# A helical minibinder for a DUF4496 domain protein

One phenylalanine stood out at this site: it sat on a strand of the target, surrounded by side chains from the starting binder's third helix. The target was a DUF4496 domain-containing protein from Aristophania vespae, possibly just one domain of it, and the binder had 90 residues.

Target sequence: MTRAELIARLINDLPSLPPRQVEAAFQKIMDIIAQNLADGNRVELRGFGSFGLRGHSAHEGRNPKTGAKVTVEQKKVPYFRAGKKLKKVVDQLHKDT

Starting binder: MSEEEFRGLTREERREAIKEELAPEVEEELSKMPPAELALFFKLFLREIAKQIPDQIPEEERELFLRLADAITDESILRAARRAERRRRQ

Modelled complex:
């Protein structure tokens, strides 16, 4: 699913909001988060969740006999993890409906 | 993308690469949410960005985030939940 499809879902679920403003706001937030991750920072929003880069810790081992470096390829993948408080508020919403 | 490729990119190229990879991860989490949960997620997302990292947003955009968050009322969220139930009852 693309970012445009996510924005369309938000617009469809919130029909009383101006669609262009919903789109602009979502895109700006994603830009802010992406820039922070590109700068090597985590984005932690207390009570909401966190964004980060996930990857294997590269461990450059050495052959103890030769001293040659053995490089394990390292990969970085963005992720989002919802916080417990966000989940609790969502759970309460289900009880009120 | 490998770490070596990532380090060879400019700052703007890094941002675009992360946006391309970030959206699928965020979309996976959001795809699990019913409409009422998604609406609440967006409301909180706007509000918490505006509150917790205001220095990274122009004042005009921070004000927009807060206005949109305020416009997502409890009634709007409950209305989204009711529409989802009606679609399931067909």
């Amino acid at each position: 699913m693309t970012r445009a499809e996510l924005i369309a879902r938000l617009i469809n679920d919130l029909p009383s909001l101006p669609p262009r403003q919903v789109e602009a706001a979502f895109q700006k937030i994603m830009d802010i988060i992406a820039q922070n991750l590109a700068d090597g920072n985590r984005v932690e929003l207390r009570g909401f969740g966190s964004f980060g880069l996930r990857g294997h810790s590269a461990h450059e081992g050495r052959n103890p006999k030769t001293g040659a470096k053995v490089t394990v390829e390292q990969k970085k993948v963005p992720y989002f993890r919802a916080g417990k408080k966000l989940k609790k508020v969502v759970d309460q919403l289900h009880k009120d409906t | 993308m490998s770490e070596e490729e990532f380090r060879g990119l400019t700052r703007e190229e890094r941002r675009e690469a992360i946006k391309e990879e970030l959206a699928p991860e965020v979309e996976e989490e959001l795809s699990k949410m019913p409409p009422a949960e998604l609406a609440l997620f967006f409301k909180l997302f706007l509000r918490e960005i505006a509150k917790q990292i205001p220095d990274q947003i122009p004042e005009e955009e921070r004000e927009l985030f807060l206005r949109l968050a305020d416009a997502i009322t409890d009634e709007s969220i409950l209305r989204a939940a009711r529409r989802a139930e009606r679609r399931r009852r067909q």

All structures and all verdicts on binding came from computed predictions, with nothing measured. Each design added mutations to the current lead, initially the starting binder, and was compared with it. Mutations always refer to binder residues.

## 1. F45Q + I49V

Binder Phe45, in helix 3, lay against that phenylalanine, Phe48, and the target's Ile29, Ile33, Leu45 and Phe51. Binder Ile49 touched target Ile29 and Leu45. The modelled interaction stayed about as strong. Gln45 kept only Ile29 and Leu45, and Val49 made little contact. Binder Val26 and Phe41 picked up target Phe51, perhaps compensating.

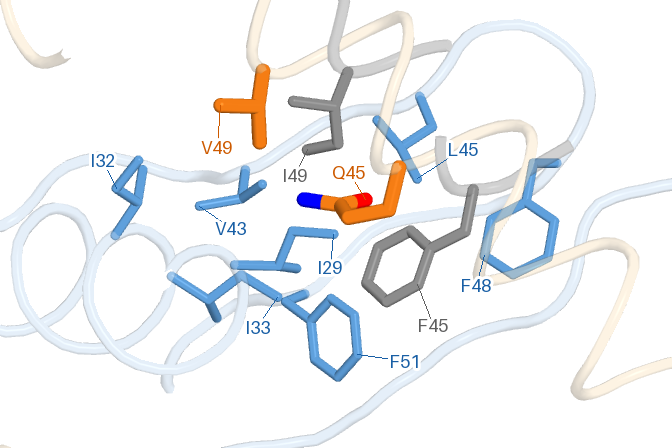
F45Q + I49V near target Ile29, Leu45 and Phe48, with old side chains gray, new ones orange and target residues blue. Each close-up shows one of several predicted models, with close polar atoms joined by dashes; the discussion ignores those that don't recur across predictions.

## 2. K19W + E29D + E37L

Binder Lys19 formed a salt bridge with target Asp31, Glu29 had no steady partner, and Glu37 touched target Val90 and hydrogen-bonded to His94. This design underperformed in silico. Trp19 rested on target Arg3 and Met30, Asp29 grazed Phe80, and Leu37 met Val90 and Leu93. The added hydrophobic contact may not have repaid the lost polar pairings.

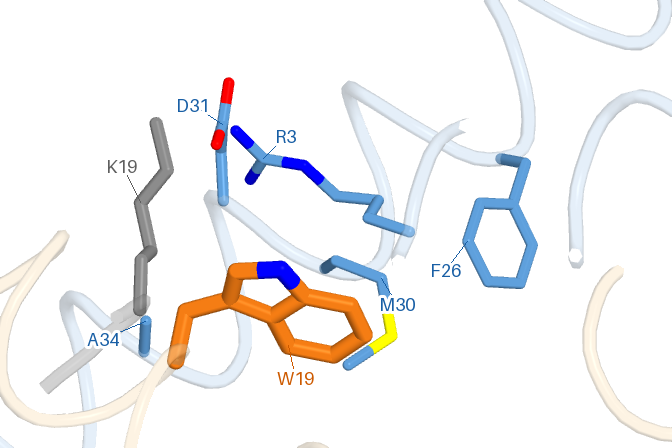
K19W beside target Arg3, Met30 and Asp31.

## 3. E37Q + F45Y + S76Y

Binder Glu37 lay by target Val90 and His94, Phe45 filled the hydrophobic patch around Ile29, and Ser76 brushed Ser16. The calculation strongly disfavored the combination. Gln37 moved to target Leu86, Tyr45 kept the old contacts and added Val43, and Tyr76 grazed Leu14. Burying a hydroxyl at 45 could have been costly, but polar glutamine had been tolerated there, and the other mutations may have mattered as much.

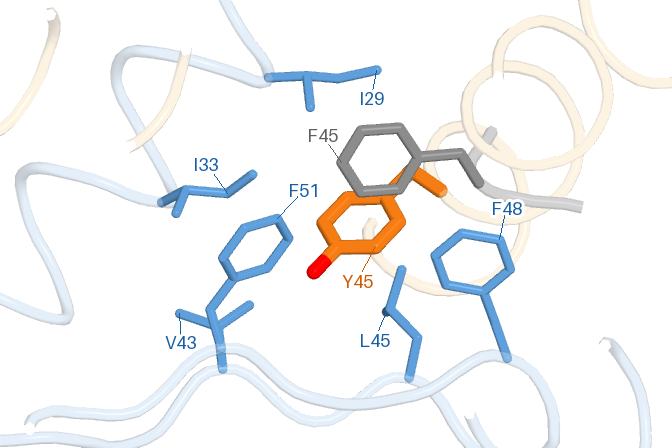
F45Y among target Ile29, Ile33, Val43 and Phe48.

## 4. Q56H + F65W

Binder Gln56, in a loop, hydrogen-bonded to target Asn36, while Phe65 in helix 4 covered Ala25, Lys28 and Ile29. Predicted affinity hardly changed, although the binder shifted on the target. His56 had no steady partner, and Trp65 retained Lys28 and Ile29. The hydrogen bond appeared dispensable, at least in this pose.

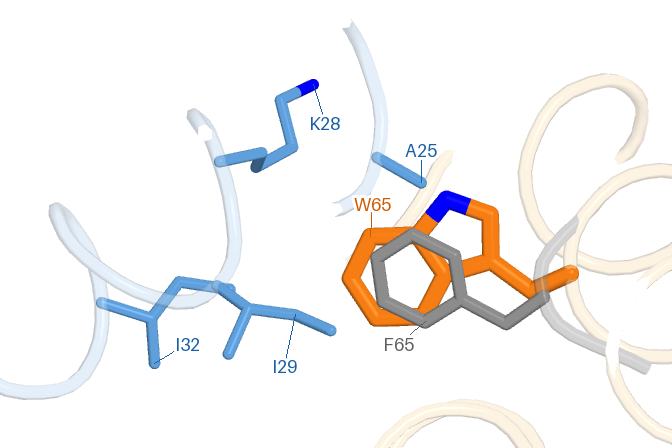
F65W next to target Ala25, Lys28 and Ile29.

## 5. E27V + F42E

Binder Glu27 touched target Leu6, and Phe42 nestled among Leu10, Val22 and Phe26. The design was far less likely to bind, by the model, which could not place it with confidence. F42E was the likelier cause, since a carboxylate among those nonpolar side chains would give up water without gaining a partner.

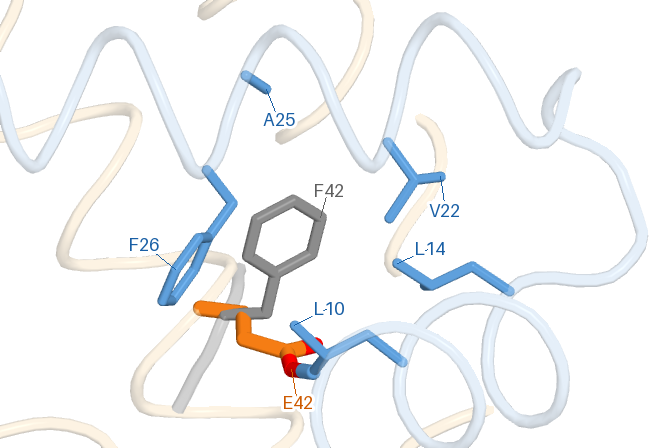
F42E with target Leu10, Val22 and Phe26.

## 6. E25Y + L68Y

Binder Glu25 skimmed target Val77 and Pro78, and Leu68 rested on Leu17 and Gln21. The modelled interaction got weaker. Tyr25 remained peripheral, while Tyr68 added target Ala25 and a hydrogen bond to Gln21. Binder Ala39 and Leu64 lost contacts, so the longer side chain at 68 may have disturbed nearby packing.

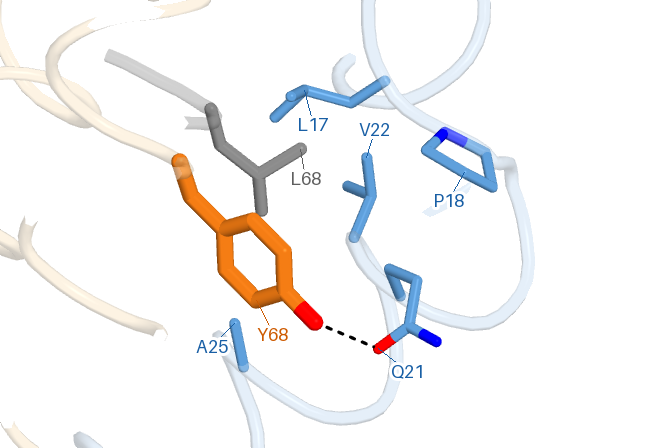
L68Y near target Leu17, Gln21 and Ala25.

## 7. L40M + I49L

In helix 3, binder Leu40 met target Val89 and Val90, and Ile49 met Ile29 and Leu45. The design performed on a par with the current lead in silico. Met40 also reached target Leu86, while Leu49 kept only Ile29. Both remained nonpolar, which probably sufficed. Binder Glu37 lost its hydrogen bond to target His94, suggesting that this bond was not essential.

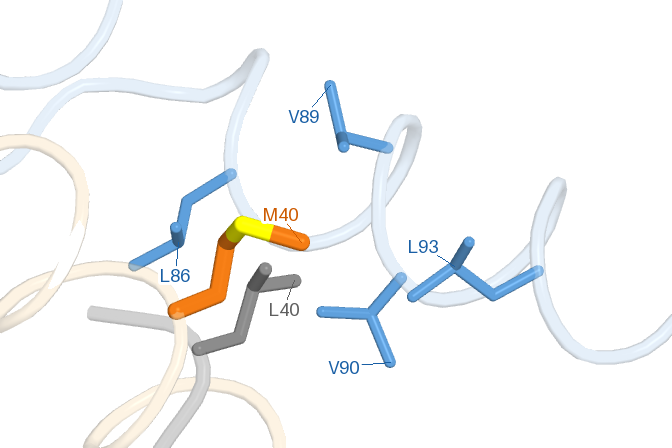
L40M against target Leu86, Val89 and Val90.

## 8. L46E + A80G

Binder Leu46 lay on target Ile29, and Ala80, in helix 5, just reached Asp13. These mutations were expected to reduce affinity sharply, and no reliable complex emerged. A charge against Ile29 was a plausible cause, though glycine could also have destabilized helix 5.

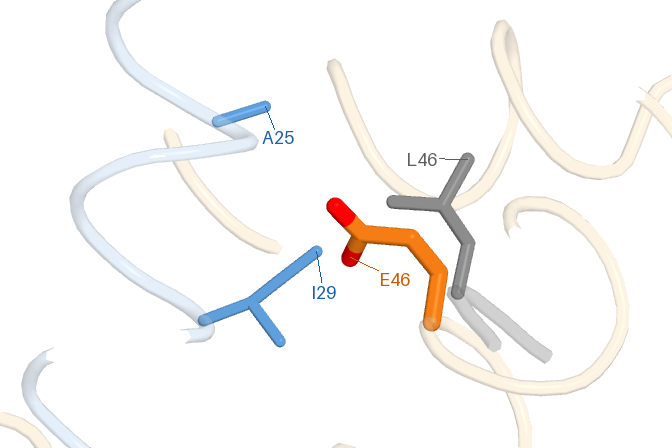
L46E with target Ala25 and Ile29.

## 9. F45L + A80H

Binder Phe45 occupied the patch around target Ile29, and Ala80 sat at the edge by Asp13. The calculation had no clear preference between this design and the current lead. Leu45 kept target Ile29, Phe48 and Phe51, and His80 hydrogen-bonded to the backbone of Asp13. Position 45 did not seem to need an aromatic ring.

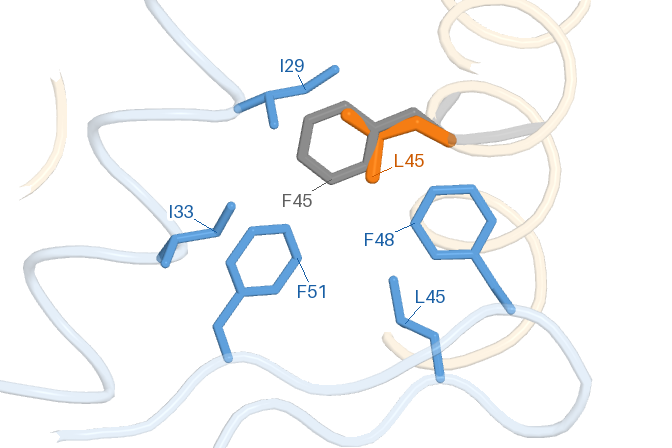
F45L among target Ile29, Phe48 and Phe51.

## 10. A39E + Q52D + I72T

Binder Ala39 touched target Leu14, Ile72 touched Leu14 and Leu17, and Gln52 hydrogen-bonded to the backbone of Arg46. The design underperformed badly in silico, leaving no trustworthy pose. Two of the mutations put polar groups against the same leucine patch, a likely penalty, although the shorter Asp52 could have contributed.

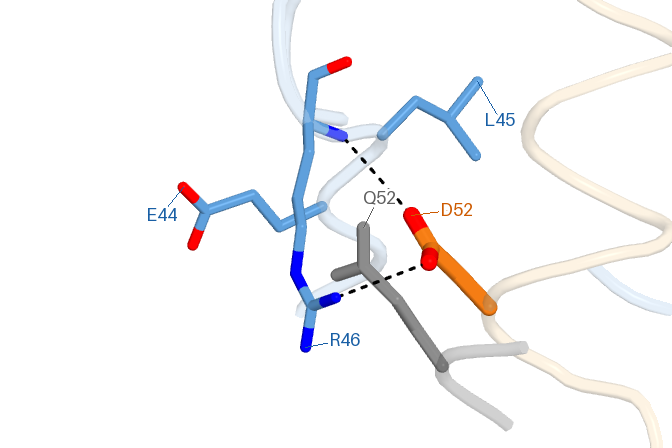
Q52D near target Glu44, Leu45 and Arg46.

## 11. K51E + I57L

Binder Lys51, in helix 3, had no steady target contact, and the loop residue Ile57 rested on target Ile32. The modelled interaction got stronger, and this design became the current lead. Glu51 formed a salt bridge with target Arg46, and Leu57 leaned on Lys28. Reversing the charge near an arginine offered a reasonable explanation, but neither mutation was tested alone.

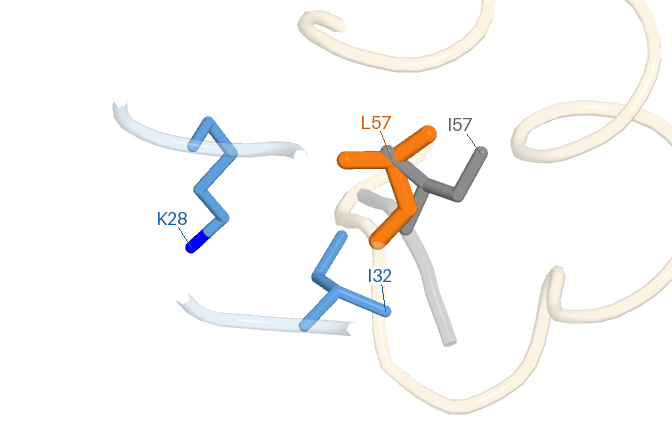
I57L beside target Lys28 and Ile32.

## 12. L30A + F45M

In the current lead, binder Leu30 touched target Leu6 and Phe26, and Phe45 touched Phe26, Ile29, Ile33, Leu45 and Phe51. Binding was about equally likely, by the model. Ala30 kept Leu6 and made a backbone hydrogen bond to target Arg9, while Met45 kept Phe26 and Ile29. New contacts from binder Leu22, Phe41 and Phe42 may have offset the losses.

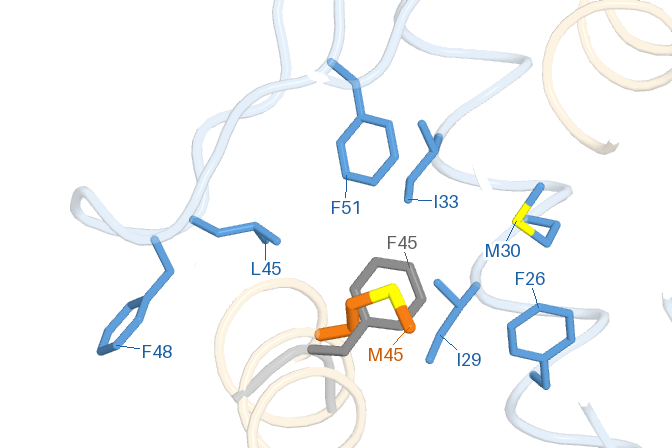
F45M among target Phe26, Ile29, Ile33 and Phe51.

## 13. E21G + E25K

Binder Glu21 and Glu25, in helix 2, both faced target Pro78, the latter only loosely. The calculation disfavored this pair. Gly21 lost contact and Lys25 settled on target Val77 and Pro78. The binder shifted, breaking the salt bridge from its Arg11 to target Asp39. Glycine may have loosened the helix, or the acidic side chains may have suited this lysine-rich stretch of the target better.

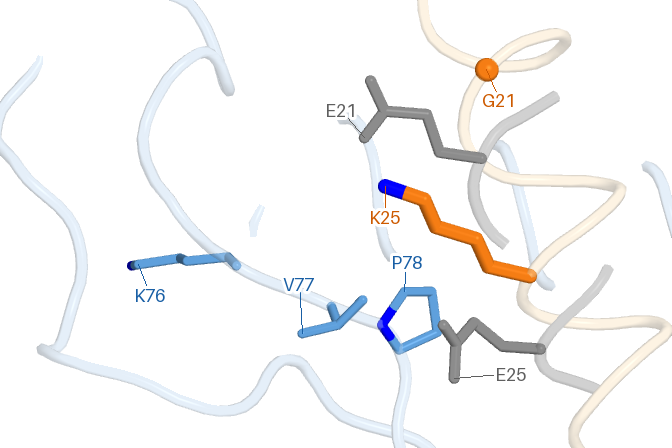
E21G + E25K along target Lys76, Val77 and Pro78.

## 14. S2L + E21L + Q52N

Binder Ser2 brushed target Glu73 and Gln74, Glu21 rested on Pro78, and Gln52 hydrogen-bonded to the backbone of Glu44. The mutations were expected to reduce affinity. None of the new side chains found a steady partner, and the binder shifted again. Leucine suits helices, so if position 21 explained both this result and the previous one, losing the glutamate mattered more than helix stability.

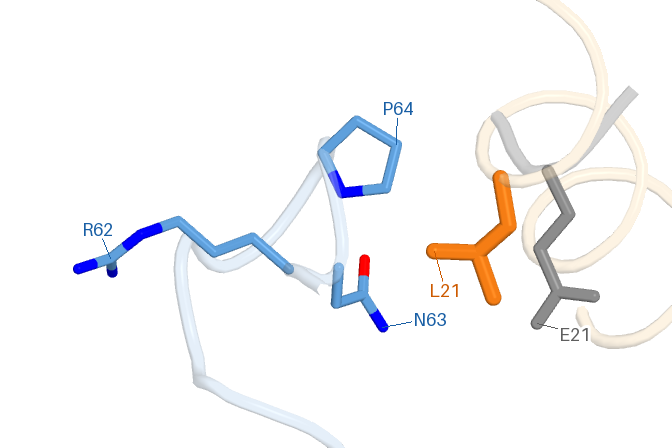
E21L near target Arg62, Asn63 and Pro64, with the old binder laid onto the new pose.

## 15. E27L + L68K

Binder Glu27 touched target Leu6 and formed a salt bridge with Arg3, while Leu68 lay on Gln21. The current lead outperformed this design in silico. Leu27 contacted target Thr2, Arg3 and Leu6 without the bridge. Lys68 reached Leu17 and Ala25 and hydrogen-bonded to Gln21, much as tyrosine had in design 6. That resemblance hinted that long, polar-tipped side chains fitted poorly at 68.

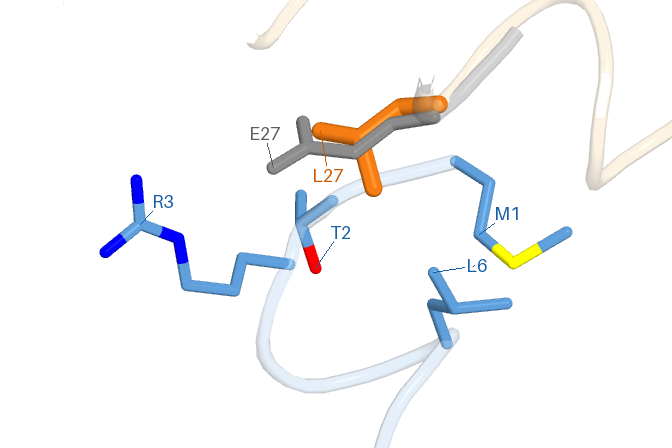
E27L next to target Thr2, Arg3 and Leu6.

## 16. A23M + E27A + F45M

Binder Ala23 barely reached target Arg3 and Met30, Glu27 paired with Arg3, and Phe45 sat in the patch around Ile29. The calculation favored this design, which became the current lead. Met23 spread across target Arg3, Phe26 and Met30, Ala27 touched Met1, and Met45 held Phe26 and Ile29.

Since F45M had been part of a neutral design, the gain plausibly came from helix 2, where methionine filled space that alanine had left open. No variant isolated that effect. The salt bridge to target Arg3 was evidently expendable here.

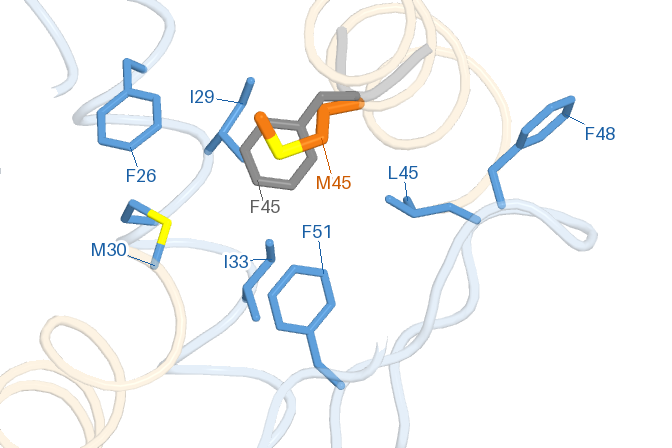
F45M with target Phe26, Ile29 and Met30.

## 17. L57G + E61N + A80I

Binder Leu57 touched target Lys28 and Ile32, Glu61 formed a salt bridge with Lys28, and Ala80 met Asp13. Predicted affinity was essentially unchanged. Gly57 lost contact, Asn61 hydrogen-bonded to Lys28, and Ile80 stayed on Asp13. This tolerance suggested that Leu57 contributed little, pointing indirectly to K51E for the gain in design 11.

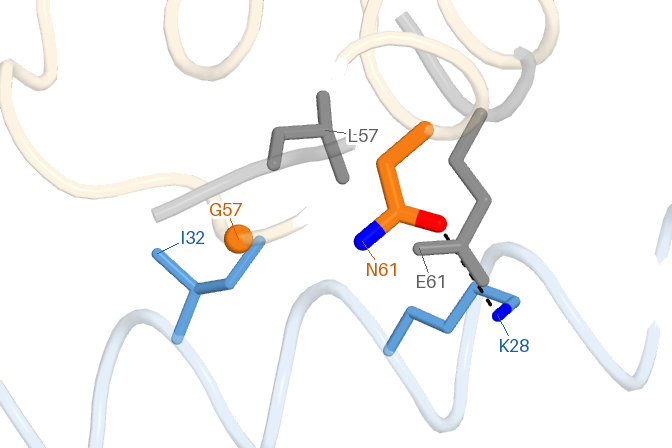
L57G + E61N beside target Lys28 and Ile32.

## 18. I53M + F65L

The binder's loop residue Ile53 lay on target Ile32, and Phe65 covered Ala25, Lys28 and Ile29. The modelled interaction neither strengthened nor weakened appreciably. Met53 moved to target Asn36 and Val43, while Leu65 kept Ala25 and Ile29. Together with design 4, this suggested that position 65 accepted hydrophobic side chains of various sizes.

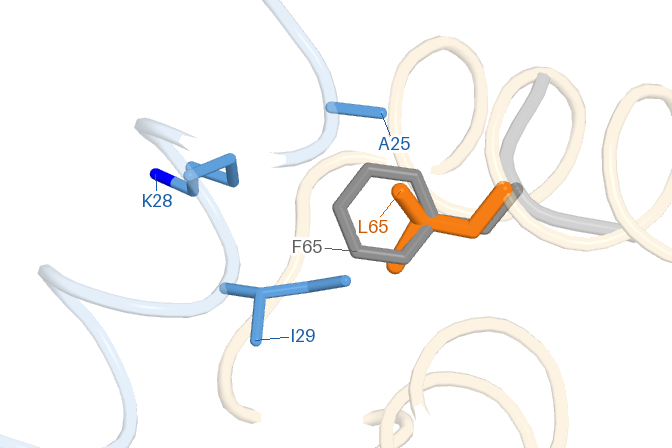
F65L against target Ala25, Lys28 and Ile29.

## 19. R15H + E37M + L57W

Binder Arg15 lay along target Asp31, Ala34 and Gln35, Glu37 along Leu86, Lys87 and Val90, and Leu57 on Lys28 and Ile32. The design was much less likely to bind, by the model. His15 hydrogen-bonded to Asp31, Met37 kept the same neighbors, and Trp57 retained Ile32. These contacts did not explain so large a drop. Every design that replaced Glu37 had fared worse, however, so its charge may have mattered.

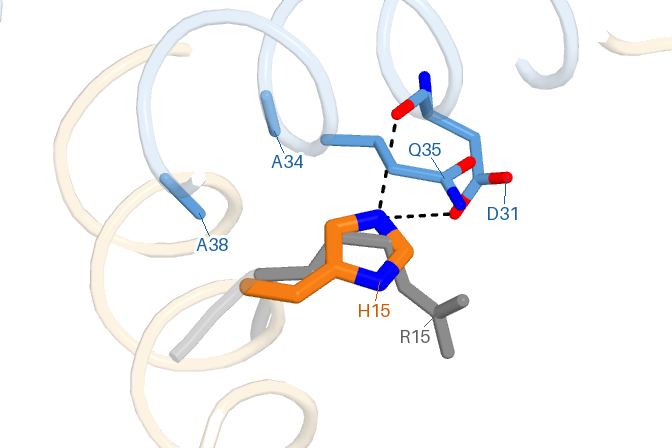
R15H near target Asp31, Ala34 and Gln35.

## The resulting binder

Design 16 was the best overall, carrying K51E + I57L from design 11 and its own A23M + E27A + F45M. It far outperformed the starting binder in silico, with a confidently predicted interface. In this model, target Arg46 paired with binder Glu48 instead of Glu51, so the earlier salt bridge was not a fixed feature.

Final sequence: MSEEEFRGLTREERREAIKEELMPEVAEELSKMPPAELALFFKLMLREIAEQIPDQLPEEERELFLRLADAITDESILRAARRAERRRRQ

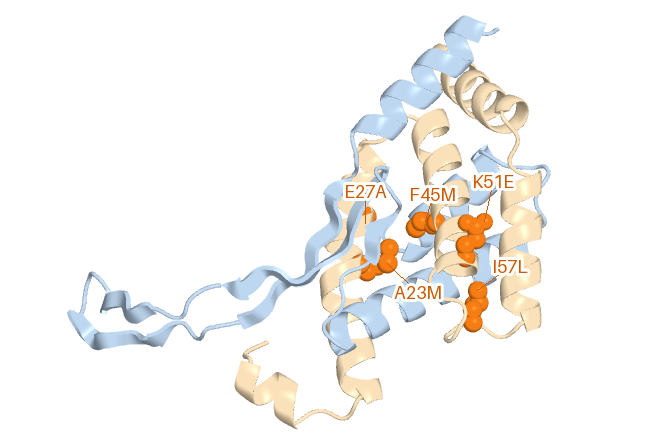
The whole final complex, with the target pale blue, the binder pale orange and side chains that differ from the start as orange spheres.

## What the predictions favored

The predictions favored broad nonpolar coverage, led by helix 3. Binder Phe42 lay on target Leu10, Val22 and Phe26, Leu46 on Ile29, and Ala39 and Ile72 on the patch formed by Leu14 and Leu17. Designs with acids at 39, 42 or 46 lost any dependable pose. Position 45 accepted phenylalanine, leucine, methionine and even glutamine, while tyrosine appeared only in a strongly disfavored design. Positions 40, 49 and 65 tolerated hydrophobic swaps.

In helix 2, the model preferred methionine at 23, reaching target Phe26 and Met30, combined with alanine at 27. At the edges, it favored acidic residues near target Arg46 and keeping Glu21, Glu37 and Leu68. Each of these preferences was inferred from combined mutations. The clearest thing to avoid was charge against the hydrophobic patches, and extra edge hydrogen bonds brought no evident gain in predicted affinity.